The target is a response regulator transcription factor from Nitrospinota, or possibly one domain of it: MNNFITKNIRIIIADDHAVVRKGLVQIIDETPDMELIYQAGDGDEVLEKLPGLDVDVLLLDINMPGQTGWEVMQKVYNDHPDIKVVILSVSSEENYAKQFYKAGAAGYLTKDSAPEQLVEAIRKVADGGIYISQNFAEKMVSSLSSASDKALHENLSPRELQIFCMIGAGKTLTEIAKELELGVGTVGTYRSRILAKTTLKNNAQITNYAFKNNLVQ

The starting design is a minibinder of 67 residues: SRERREMIIRQFEEALEALRNAMAKLKRELRESSDEDEREELRQKMKMLSEFISEIEEMLEDYIRNN

The site combines helical surfaces of the target with the loop from G128 to S133. Throughout, residues numbered above 67 belong to the target and the rest to the binder. The binder's first helix runs from target K124 and D127, past the hydrophobic loop residues I130 and I132, to Q134, A137 and V141. Its second helix covers K98, Y101, K102, I132, M140, V141 and L144. All structures and outcomes here are model predictions, and experiments might show otherwise.

The first mutant, F12->Y with M48->F, likely favors complex formation by a large margin. On the first helix, Y12 rests against target I130 just as phenylalanine does. On the second, M48 reaches only L144, whereas F48 also meets K98 and M140, and nearby binder K45 gains contact with V141. A ring filling this largely nonpolar patch is a plausible source of the gain, although neither substitution is tested alone. Both carry forward in the current lead.

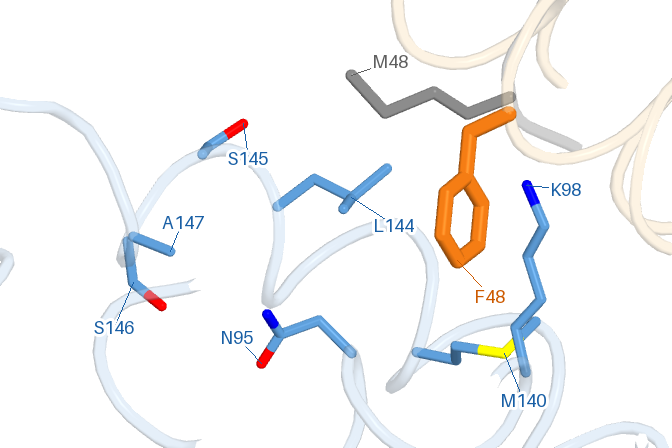
M48->F near target K98, M140 and L144, with the old side chain gray, the new one orange and target residues blue. Dashes in these pictures mark polar contacts in a single prediction; only those that persist from model to model count as bonds in the text.

Bearing N21->R and E55->D, the binder is predicted to bind with about the same strength. R21 keeps the hydrogen bond and packing that asparagine makes with target Q134. The shorter D55 only grazes K98 and K102, where glutamate lies against K98. That contact may be worth little, or the two substitutions may offset each other. Neither is kept.

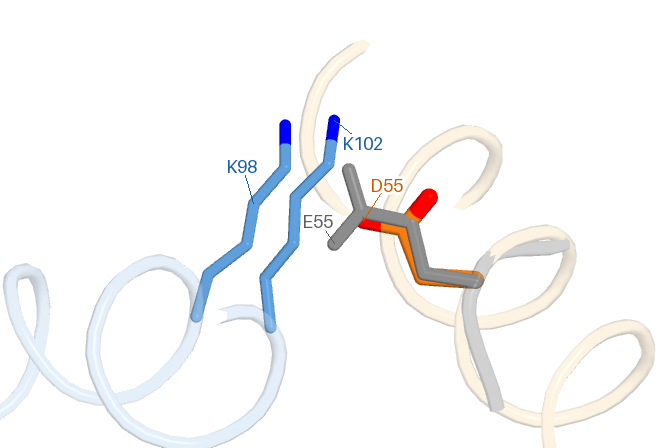
E55->D beside target K98 and K102.

With A18->I and F48->Q, the modelled complex seems far more loosely bound. A18 hardly reaches the target, while I18 presses against S133 and Q134, and binder N21 and A22 lose their contacts with Q134 and A137. Q48 retains L144 but gives up K98 and M140. Crowding on the first helix and a polar amide in place of the ring could both contribute, and the current lead stands.

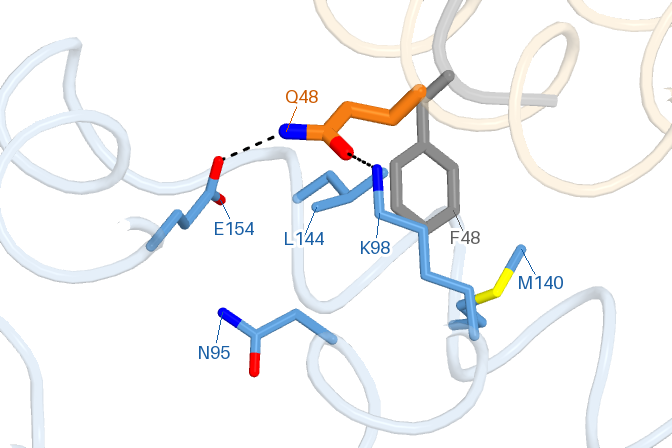
F48->Q among target K98, M140 and L144.

The predicted outcome of I8->M and A18->E for engagement of the target is a large loss. In the current lead, I8 lies along target D127, G128 and G129, and A18 sits at the edge of contact with I132, S133, Q134 and A137. The mutant cannot be placed reliably on the target, so no new contacts explain the result. Position 18 may lack room for a larger side chain, but methionine could share the blame.

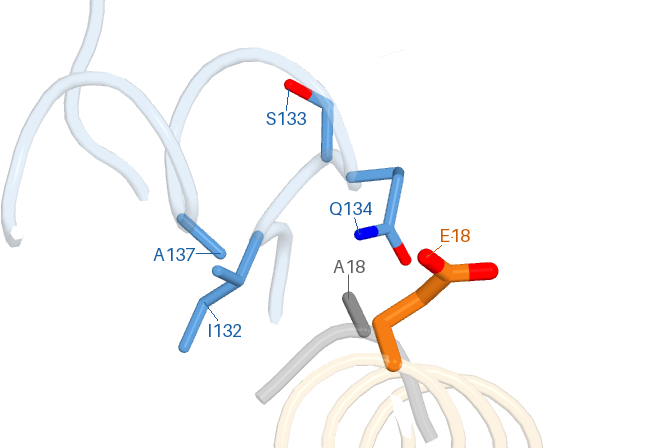
A18->E, with the mutant laid onto the current lead's pose, near target I132, S133, Q134 and A137.

Pairing A18->K with F52->I likely disfavors complex formation severely. Again the binding arrangement is too uncertain to read. F52 in the current lead spans target K98, Y101, I132 and M140, a surface that the smaller, branched isoleucine probably cannot cover. Nonpolar, acidic and basic replacements of A18 have now all accompanied large losses, which suggests a limit on size, though each comes with a second substitution.

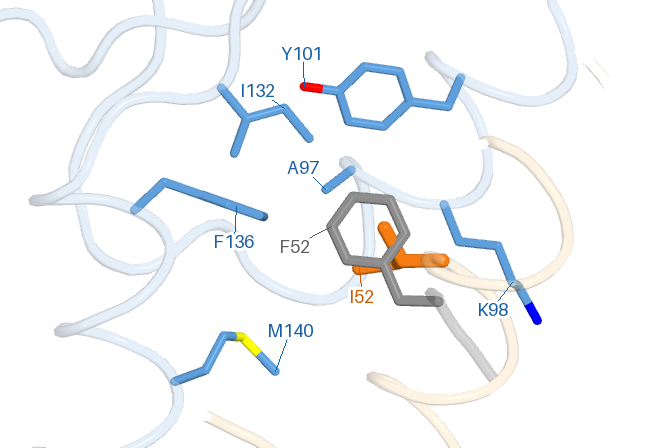
F52->I among target K98, Y101, I132 and M140.

Bearing M7->R and Q44->Y, the binder is expected to bind more strongly. M7 merely rests on target D127, whereas R7 answers its negative charge with a salt bridge. Q44 has no stable partner, but Y44 lays its ring against S145 and S146 and hydrogen bonds to D149. New hydrogen bonds also join binder Q11 to the I130 backbone and E41 to S146. Each substitution plausibly suits its polar surroundings, and both enter the current lead.

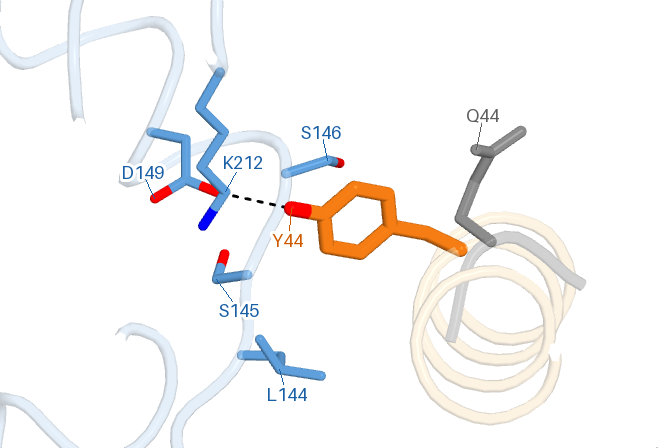
Q44->Y beside target S145, S146 and D149.

With E41->Y and K45->Y, the predicted complex seems much more loosely bound. E41 hydrogen bonds to target S146, and K45 lies across V141 and L144, presumably using the hydrocarbon part of its chain. The tyrosines only skim the surface, Y41 near S143 and L144, and Y45 near N95, M140 and V141. Binder Y44 also loses its packing against S145 and S146, so the rigid rings may fit poorly where flexible chains can adapt. Neither is kept.

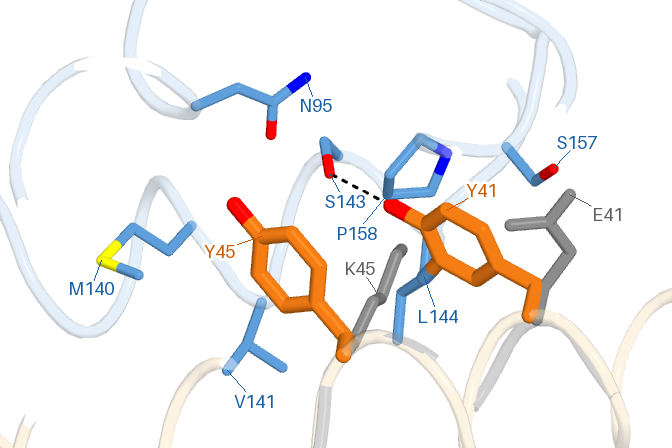
K45->Y and E41->Y, with the old binder laid onto the new pose, near target N95, M140, V141, S143 and L144.

The computed outcome of K45->Q and E51->D is a loss of engagement. Q45 still meets target V141 and adds a hydrogen bond to its backbone, but lets go of L144. D51, one methylene shorter than glutamate, scarcely reaches K98 and forfeits the salt bridge. Binder E55 slips off K98 as well. Reduced reach at either substituted position could account for the decline.

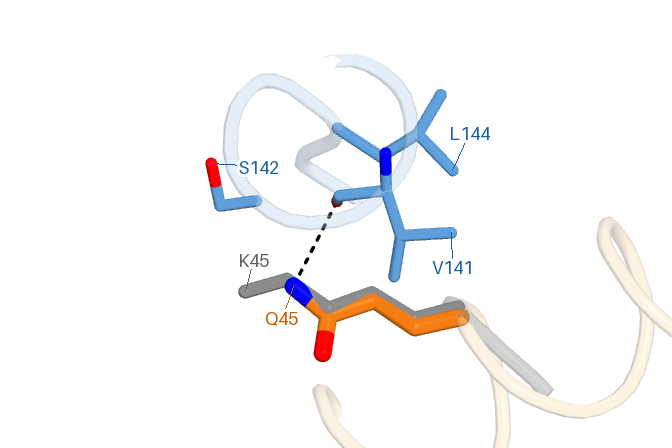
K45->Q beside target V141, S142 and L144.

A15->F together with F48->I likely disfavors complex formation. A15 touches only target I132, while F15 extends to Y101, I130 and Y131 too, but binder L19 loses its own hold on I132. I48 keeps K98 and L144 and misses M140. The added contacts at position 15 apparently fail to repay what is lost elsewhere, and the current lead is unchanged.

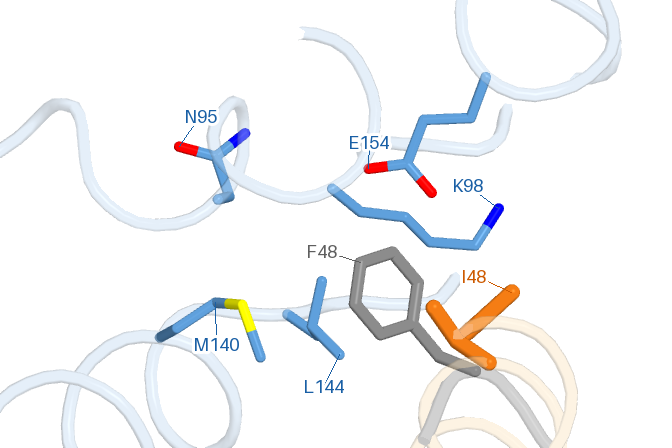
F48->I among target K98, M140 and L144.

Bearing Q11->Y and E55->L, the binder is predicted to bind more strongly. Q11 meets target K124 and hydrogen bonds to the I130 backbone. Y11 instead spreads over K124, D127 and G129 and hydrogen bonds to D127. Leucine at position 55 exchanges glutamate's contact with K98 for Y101 and K102, and binder F52 gains A97. An aromatic ring and a lysine's carbon chain offer nonpolar surface, which may be why leucine suits this basic neighborhood. Both substitutions join the current lead, their separate shares unknown.

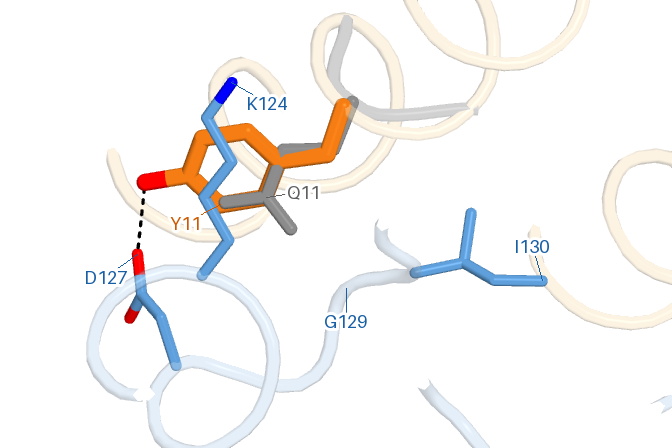
Q11->Y near target K124, D127, G129 and I130.

With L26->F and E51->D, the modelled complex seems more loosely bound. F26 meets target V141 as leucine does, and this time D51 preserves the salt bridge to K98. Elsewhere, binder K25 gains a salt bridge to E138, while Y44 loses its hydrogen bond to D149 and N21 its packing against Q134. These mixed changes do not clearly explain the loss.

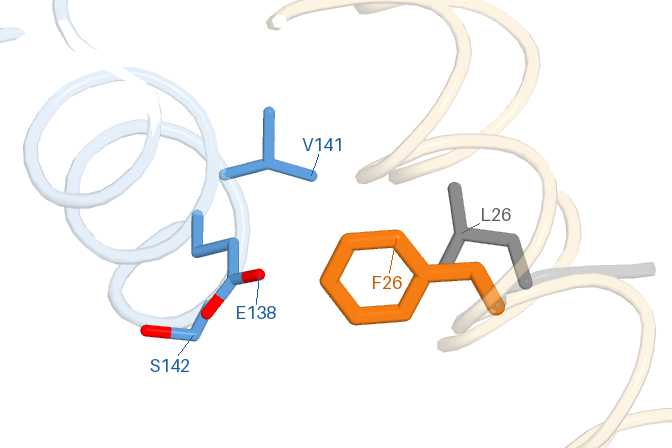
L26->F beside target E138, V141 and S142.

The expected result of Y12->L and Y44->R is poorer engagement. L12 maintains the tyrosine's contact with target I130. R44 touches only A147, abandoning S145, S146 and D149, and binder E41 loses its hydrogen bonds to S146. Arginine might seem a natural partner for D149, yet no salt bridge forms. The contacts point toward position 44, without excluding a cost from the smaller side chain at 12.

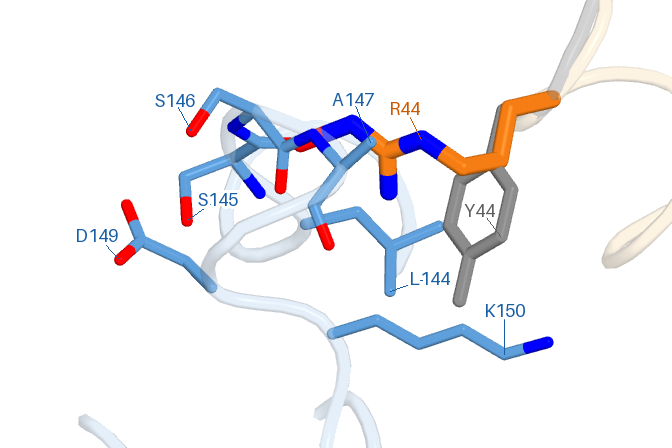
Y44->R near target S145, S146, A147 and D149.

Combining A22->I with Y44->R likely disfavors complex formation. I22 broadens alanine's contact with target A137 to include E138 and V141. R44, however, finds no lasting partner, and binder E41 again parts from S146. Two weaker mutants now share Y44->R, strengthening the inference that the tyrosine helps seat this end of the second helix.

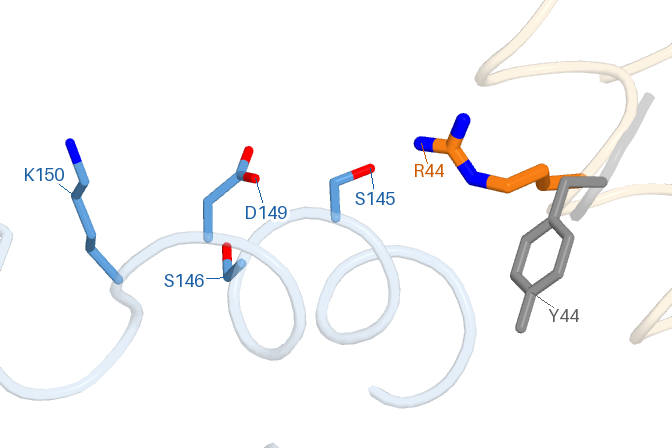
Y44->R near target S145, S146, D149 and K150.

Bearing Y11->W and Y44->S, the binder is computed to bind less strongly. W11 still covers target K124 and D127 but lacks the tyrosine's G129 contact and hydrogen bond to D127. S44 makes no steady contact in place of those with S145, S146 and D149. Tyrosine may suit both sites because it combines a flat ring with a distant hydroxyl, and neither replacement offers both.

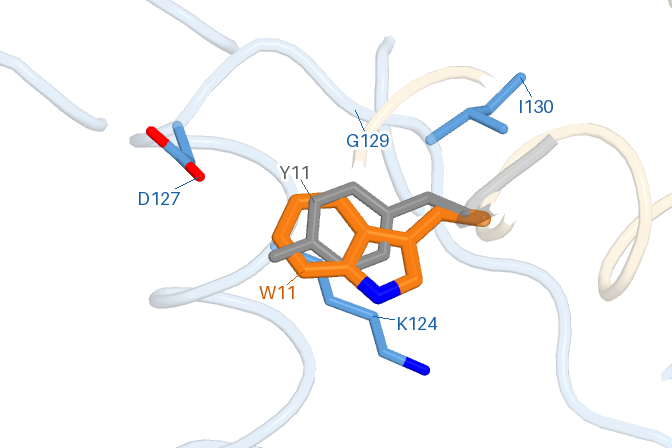
Y11->W near target K124, D127, G129 and I130.

With L19->G and Y44->L, the predicted complex seems far more loosely bound. Glycine removes the side chain that covers target I132 and only brushes A137, while binder L26 loses V141. L44 holds none of the tyrosine's partners. The loss exceeds that of the other mutants replacing Y44, suggesting an added cost from glycine, which can both leave a cavity and destabilize a helix.

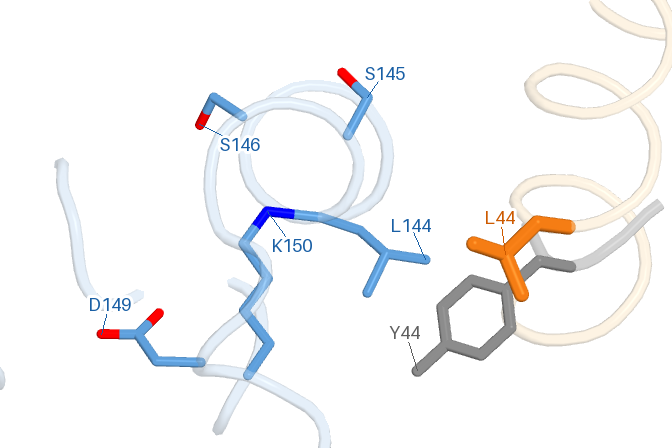
Y44->L near target S145, S146 and D149.

The predicted outcome of I8->V and E41->R for engagement is essentially no change. V8 retains isoleucine's contacts with target D127 and G128 and adds G129. R41 only grazes S145, giving up glutamate's hydrogen bonds to S145 and S146. Binder R4 also loses its salt bridge to D127, and Y44 its hydrogen bond to D149. These polar links may be dispensable, or new packing may compensate. The current lead stays.

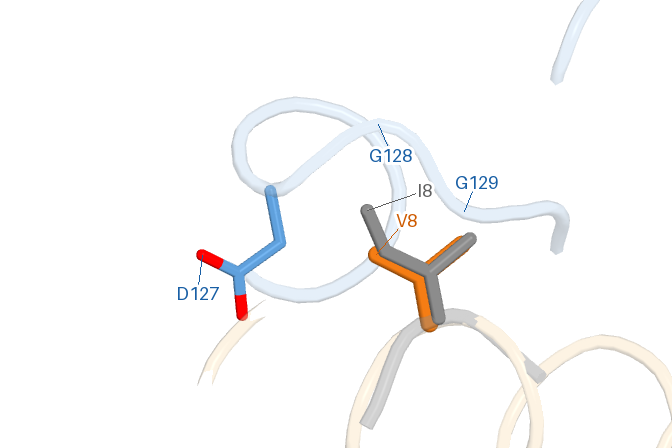
I8->V beside target D127, G128 and G129.

The best design overall carries M7->R, Q11->Y, F12->Y, Q44->Y, M48->F and E55->L, and is predicted to bind far better than the start: SRERRERIIRYYEEALEALRNAMAKLKRELRESSDEDEREELRYKMKFLSEFISLIEEMLEDYIRNN

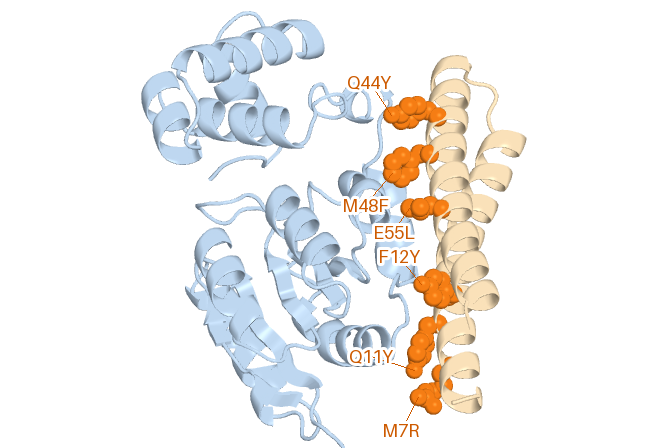
The whole final complex, with the target pale blue, the binder pale orange and side chains that differ from the start as orange spheres.

The predictions favor a binder with a hydrophobic center. Aromatic rings at positions 48 and 52 together cover target K98, Y101, I132, M140 and L144, with leucine at 19 against I132 and leucine at 55 against Y101 and K102. Around this center they favor arginine at 7 and tyrosine at 11 facing D127, a ring at 12 on I130, and tyrosine at 44 along S145, S146 and D149. Long, flexible side chains appear to suit positions 45 and 51, with lysine lying across V141 and L144 and glutamate reaching K98. Positions 8, 21 and 41 seem to tolerate some variation.

The predictions argue against enlarging A18, putting glycine at 19, removing the rings at 44, 48 or 52, and placing tyrosines at both 41 and 45. Extra bulk at 15, 22 or 26 brings no net benefit in the combinations tried. Because every mutant carries two substitutions, these preferences remain inferences, best supported at positions 18, 44 and 48, where several mutants agree.